# Changing a minibinder against a TIGR02450 family Trp-rich protein

The target is a TIGR02450 family Trp-rich protein from Betaproteobacteria, or possibly one domain of it.

Target sequence: MNPLNPKKLLLTKWTAVTPVAKQKHFLVSRVVQPDLPTDPIELVELEAVFSKATQIMPWRDLQDEGVWKQGWV

Starting binder, 73 residues: GLSPAEMEAHGREFMQNKEAKFKRALKRGDKSEKMLQEMKEAPIVLEDYAEDNPEVRRYAEIFKRMYKEYENQ

Here is the predicted structure of the unmutated complex.
């Protein structure tokens, strides 16, 4: 399990363990801000480097080492 | 996301921009950990763009050589 701080995820780099449609390398393009600044961060936007395809997901999904590796590898 | 034609143009732009950026860094001679990491990552990310593309493979080779030269400054 990857220990993560959602406040520090912006522009971090990620590698999909099992690429889909040859999209293997990603970056966190946005940390979705909650309506209130004191509410917890729940969601991030991941962007595939070349296709620019984006997906919004719970930041906790990045903790699953079976799906995501930290960094571009 | 980008269309196939747009992805091809994006990949070519990526390779050209990174080559220019890395050439400037090598000429300046001031070693930067951020630049070192970028040079290491460029060939890794190119894998997503075009498998078995000779131009992409040539740029990957060029960037690996630049990384080694920059690391030794």
């Amino acid at each position: 399990m990857n220990p993560l701080n959602p406040k520090k995820l912006l522009l971090t780099k990620w590698t999909a363990v099992t690429p889909v449609a040859k999209q293997k390398h990603f970056l966190v393009s946005r940390v979705v801000q909650p309506d209130l600044p004191t509410d917890p961060i729940e969601l991030v936007e991941l962007e595939a480097v070349f296709s620019k395809a984006t997906q919004i997901m719970p930041w906790r999904d990045l903790q699953d080492e079976g799906v995501w590796k930290q960094g571009w590898v | 996301g980008l269309s196939p034609a747009e992805m091809e143009a994006h990949g070519r732009e990526f390779m050209q921009n990174k080559e220019a950026k890395f050439k400037r860094a090598l000429k300046r001679g001031d070693k930067s950990e951020k630049m070192l990491q970028e040079m290491k990552e460029a060939p890794i990310v190119l894998e997503d763009y075009a498998e078995d593309n000779p131009e992409v493979r040539r740029y990957a080779e060029i960037f690996k050589r630049m990384y080694k030269e920059y690391e030794n400054q």

The site on the target combines nonpolar loop residues (V49, F50, W72 and V73) with H25, S51 and the lysines K13, K22, K24 and K52. The binder meets it mainly through helices 1 and 2. Every structure and effect on binding here is a model's prediction, presumably a reasonable guess, and not a measurement. Each design is made from, and compared with, the best so far, called the incumbent.

## H to W at position 10, F to M at 14, I to W at 44

Q: What happens when tryptophans and a methionine enter the binding helices?

A: The design is predicted to bind far more weakly. In the incumbent, binder H10 hydrogen-bonds to the target's V49 backbone, F14 rests on target F50, and I44 meets target H25 and V73. The new design cannot be placed reliably. Crowding is plausible, but no single change can be blamed.

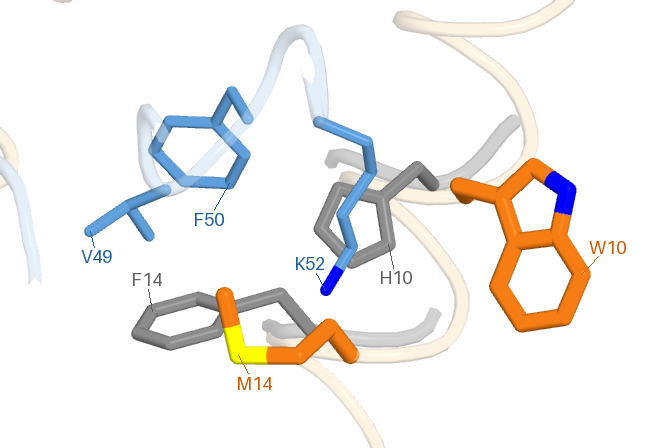
H to W at position 10 and F to M at 14 are overlaid on the earlier pose, with old side chains gray, new ones orange and target V49, F50 and K52 blue. Dashes in these pictures mark polar contacts in a single prediction; the text goes by what most predictions agree on, which may be fewer bonds.

## H to L at position 10

Q: How does leucine fare at this helix 1 position?

A: Predicted binding is weaker. Binder H10 lies against target F50 and K52 while bonding to the V49 backbone. Leucine's side chain cannot make that bond, a possible explanation, though its placement is uncertain.

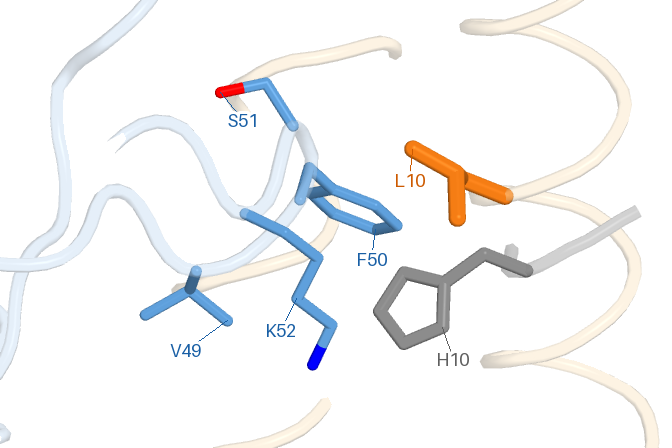
H to L at position 10 is shown with target V49, F50, S51 and K52.

## L to S at position 2, H to M at 10, E to D at 41

Q: What about methionine there, with shorter side chains in the opening loop and helix 2?

A: This design is expected to bind more weakly. Binder L2 normally leans on target S51 and K52, and E41 forms a salt bridge with target K13. No dependable pose emerges, but shorter reach and the loss of histidine's hydrogen bond could both contribute.

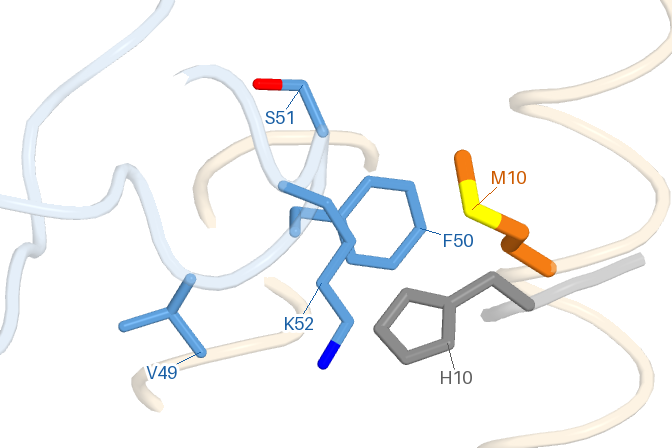
H to M at position 10 appears beside target V49, F50, S51 and K52.

## G to A at position 1, L to E at 2, F to M at 14

Q: What follows from changing the opening loop along with helix 1?

A: The model predicts weaker binding. Binder G1 only grazes the target, whereas L2 covers target S51 and K52, and F14 meets target F50. Giving up leucine and an aromatic ring may cost packing, although the new contacts are unresolved.

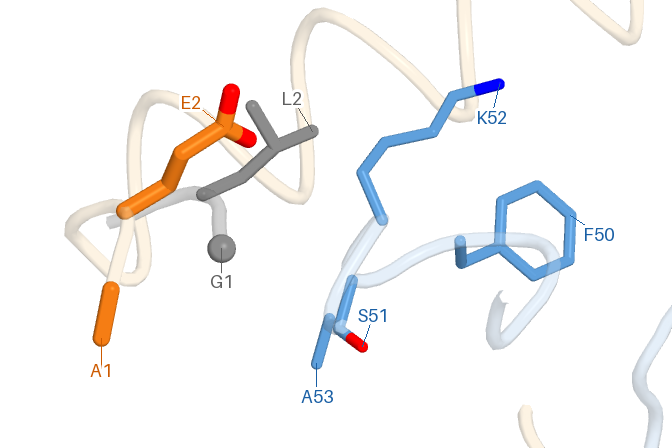
L to E at position 2 and G to A at 1 are overlaid on the earlier pose near target F50, S51, K52 and A53.

## V to F at position 45

Q: How does an aromatic ring do here on helix 2?

A: The design is predicted to bind more weakly. Binder V45 nestles among target V49, F50 and W72. Phenylalanine is also nonpolar but may be too bulky, and the model finds no convincing fit.

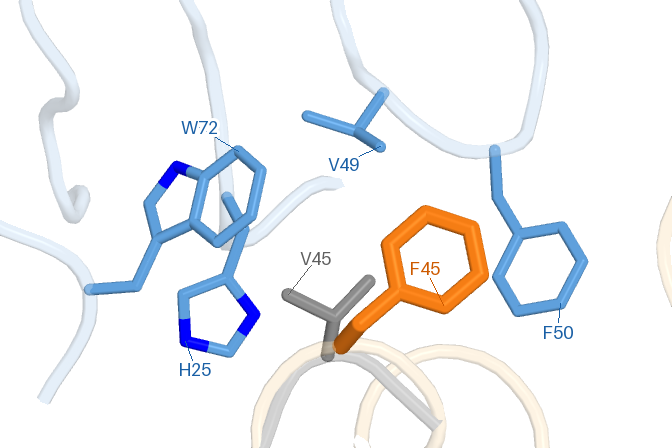
V to F at position 45 is shown among target H25, V49, F50 and W72.

## E to Q at position 41

Q: What if this helix 2 acid becomes an amide?

A: Binding is computed to weaken. Binder E41 lies against target W72 and pairs with K13. Glutamine keeps the size but drops the charge, suggesting that the salt bridge matters, though the new pose is uncertain.

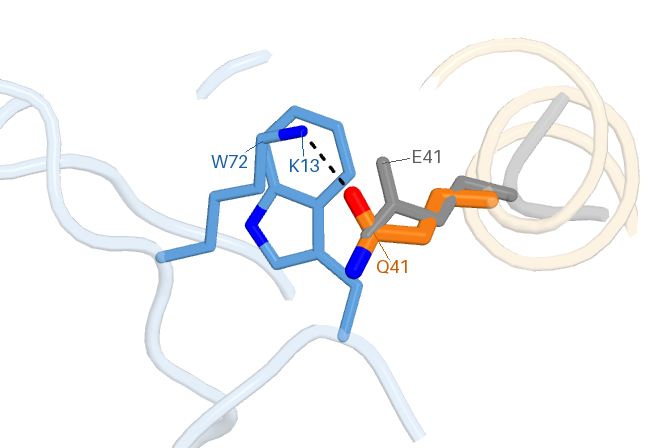
E to Q at position 41 appears with target K13 and W72.

## K to I at position 31, V to I at 45, E to K at 47

Q: What do two isoleucines and a charge reversal do together?

A: Predicted binding is far weaker. Binder K31 sits in a loop without lasting target contact, V45 occupies the nonpolar patch, and E47 forms a salt bridge with target K24. Lysine facing lysine could repel, but the effects cannot be separated and no reliable pose results.

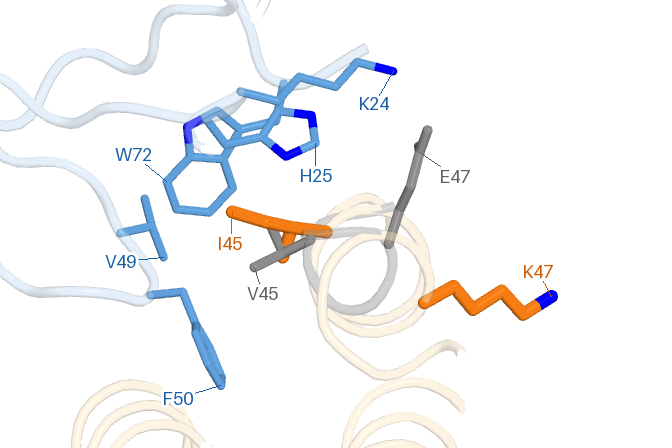
V to I at position 45 and E to K at 47 are shown with target K24, H25, V49, F50 and W72.

## E to F at position 41

Q: What if a ring replaces this glutamate?

A: The design is expected to bind more weakly. Phenylalanine could in principle stack on target W72, but the model settles on no arrangement. Like glutamine, it cannot form a salt bridge with target K13, a plausible shared cause.

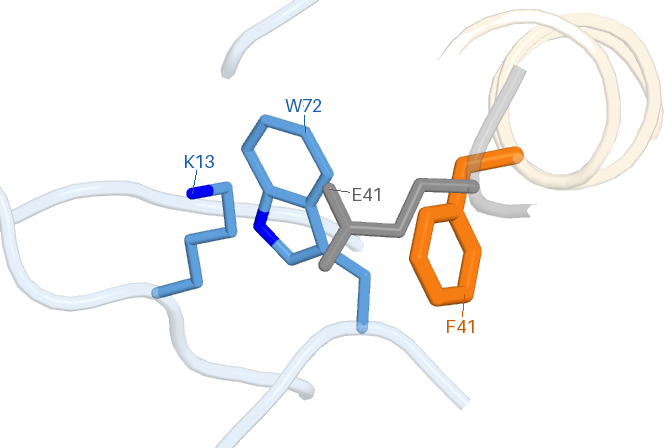
E to F at position 41 appears beside target K13 and W72.

## M to K at position 7, H to R at 10, E to K at 47

Q: How does added positive charge on both binding helices play out?

A: The design is predicted to bind far more weakly. In the incumbent, M7 touches target F50 and S51, H10 touches target K52, and E47 pairs with target K24. The new contacts are unknown, but this lysine-rich site may repel the added charges.

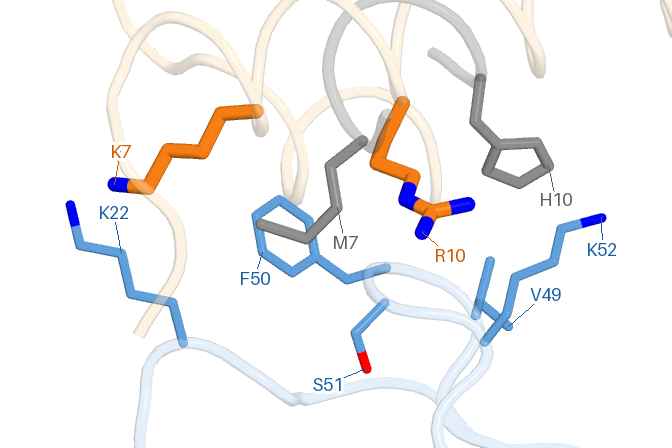
H to R at position 10 and M to K at 7 are shown with target K22, V49, F50, S51 and K52.

## E to K at position 47

Q: What does this charge reversal do alone?

A: It weakens predicted binding. The salt bridge to target K24 becomes impossible, and the pose is uncertain. The drop is smaller than in either combination containing this change, so the accompanying changes probably add costs there.

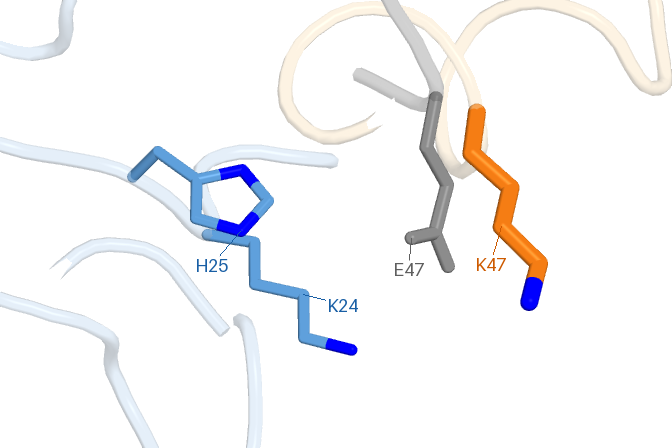
E to K at position 47 appears with target K24 and H25.

## Q to L at position 37, Y to F at 49, E to L at 71

Q: What comes of making helices 2 and 3 less polar?

A: The design is predicted to bind more tightly and becomes the incumbent, carrying all three changes. Binder L37 brushes target K13, where Q37 has no lasting contact. F49 rests on target F50 as tyrosine does, and position 71 stays out of the interface. Binder D48 gains a hydrogen bond to the target's K24 backbone, which may help, but no single change earns the credit.

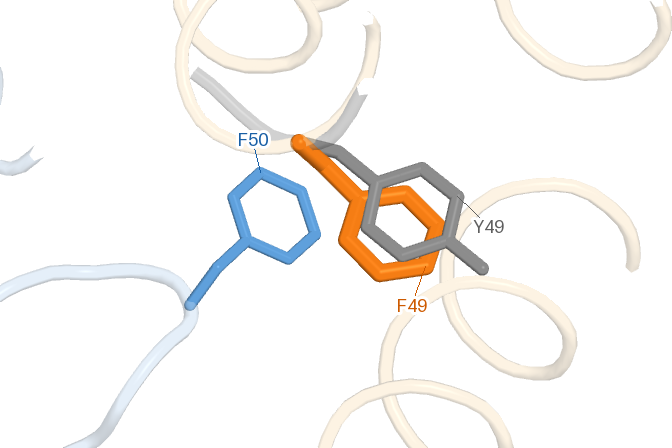
Y to F at position 49 is shown with target F50.

## V to T at position 45

Q: What if a hydroxyl replaces one of valine's methyl groups?

A: Weaker binding is predicted. Threonine keeps valine's contacts with target H25, V49 and W72, while binder H10 loses its bond to the V49 backbone. That loss, or a polar group in largely nonpolar surroundings, may be responsible.

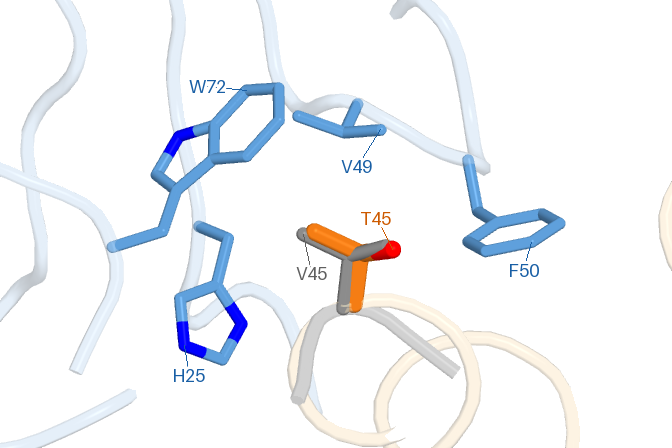
V to T at position 45 appears among target H25, V49, F50 and W72.

## L to Q at position 37, F to D at 49, E to P at 51

Q: How does helix 2 take a restored glutamine, an aspartate and a proline?

A: The design is computed to bind more weakly. Binder D49 trades the ring's contact with target F50 for hydrogen bonds to K24 and H25, while positions 37 and 51 lose faint contacts. Elsewhere, binder G11 gains a backbone hydrogen bond with target F50, as L2 releases target S51 and M7 leaves F50. Losing the ring, or straining the helix with proline, may outweigh the new bonds.

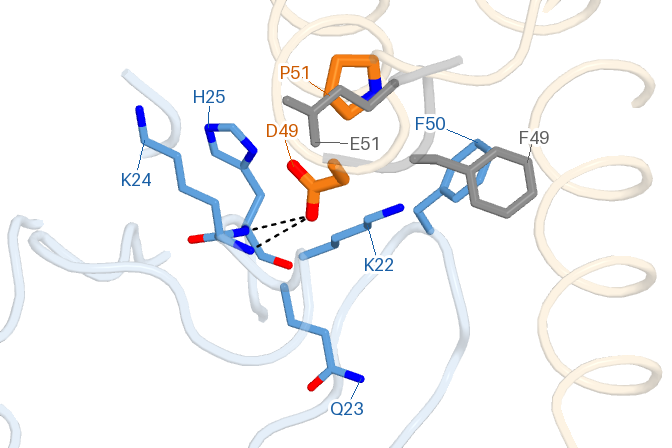
F to D at position 49 and E to P at 51 are shown near target K22, K24, H25 and F50, with the old binder overlaid on the new pose.

## R to N at position 28, V to I at 45, F to Y at 49

Q: What if tyrosine returns, alongside isoleucine in helix 2 and asparagine in helix 1?

A: Predicted binding tightens, and this design becomes the incumbent. Binder Y49 keeps the contact with target F50 and hydrogen-bonds to the K22 backbone. I45, like valine, meets target H25, V49 and W72, perhaps filling the space better. Position 28 has no steady contact before or after. The contacts of binder L2, M7 and G11 rearrange as in the previous design, so that shift alone cannot explain the gain.

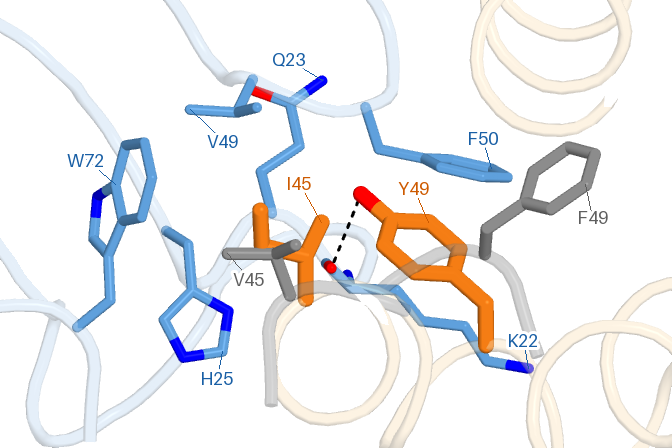
V to I at position 45 and F to Y at 49 appear with target K22, H25, V49, F50 and W72.

## A to R at position 20

Q: What does a long, charged side chain do here on helix 1?

A: The design is predicted to bind more tightly, so R20 joins the incumbent. Neither alanine nor arginine steadily touches the target, and the contacts do not explain the result.

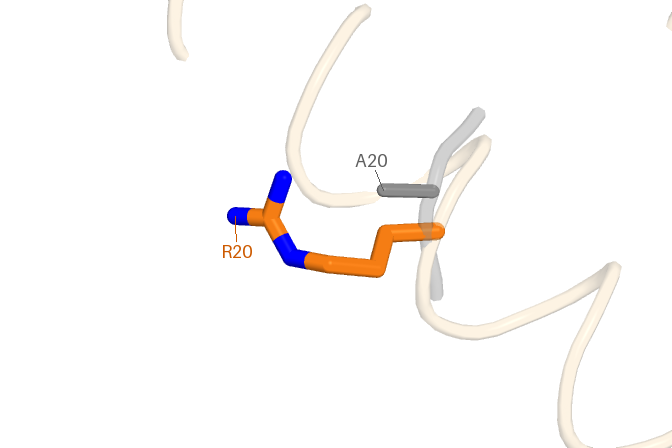
A to R at position 20 is shown with no target residue near enough to draw.

## G to I at position 11, M to W at 15, I to Q at 44

Q: What about more bulk on helix 1 and an amide on helix 2?

A: Far weaker binding is predicted. Binder G11 bonds backbone to backbone with target F50, M15 lies against that residue, and I44 meets target H25 and V73. Larger side chains may block this close approach, and glutamine may pack less well, but there is no trustworthy pose to check.

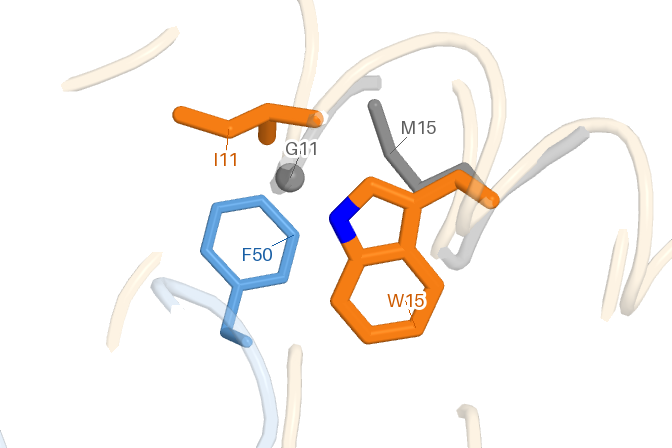
G to I at position 11 and M to W at 15 are overlaid on the earlier pose beside target F50.

## The resulting design and what the target wants

The best design is the one that adds A to R at position 20. It also carries R to N at 28, Q to L at 37, V to I at 45 and E to L at 71. It is predicted to bind far more tightly than the start, with a confidently modelled interface.

Final sequence: GLSPAEMEAHGREFMQNKERKFKRALKNGDKSEKMLLEMKEAPIILEDYAEDNPEVRRYAEIFKRMYKEYLNQ

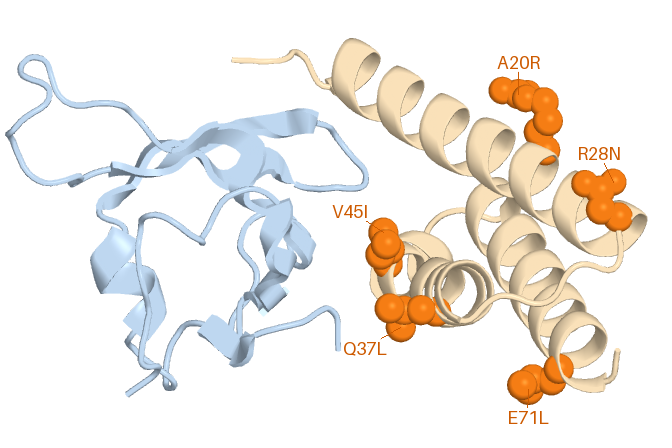
The final complex shows the target in pale blue and the binder in pale orange, with side chains that differ from the start as orange spheres.

The predictions favor a binder that surrounds target F50 with nonpolar and aromatic side chains, here F14, M15, L46 and Y49, with glycine at 11 probably allowing the backbones to meet. Binder L2, M7 and H10 cover the target's S51 and K52 stretch, and no design replacing H10 improves predicted binding.

On helix 2, they favor medium aliphatic side chains at 44 and 45, against target H25, V49, W72 and V73, and an aromatic ring at 49. Acids suit the target's lysines: binder E41 pairs with K13 and D52 with K22, while E47 pairs with K24 in the starting pose.

They disfavor a ring or hydroxyl at 45, an uncharged residue at 41, and positive charge facing the lysines. Bulk at 11 and 15, and proline in helix 2, are also suspect, though each is seen only alongside other changes.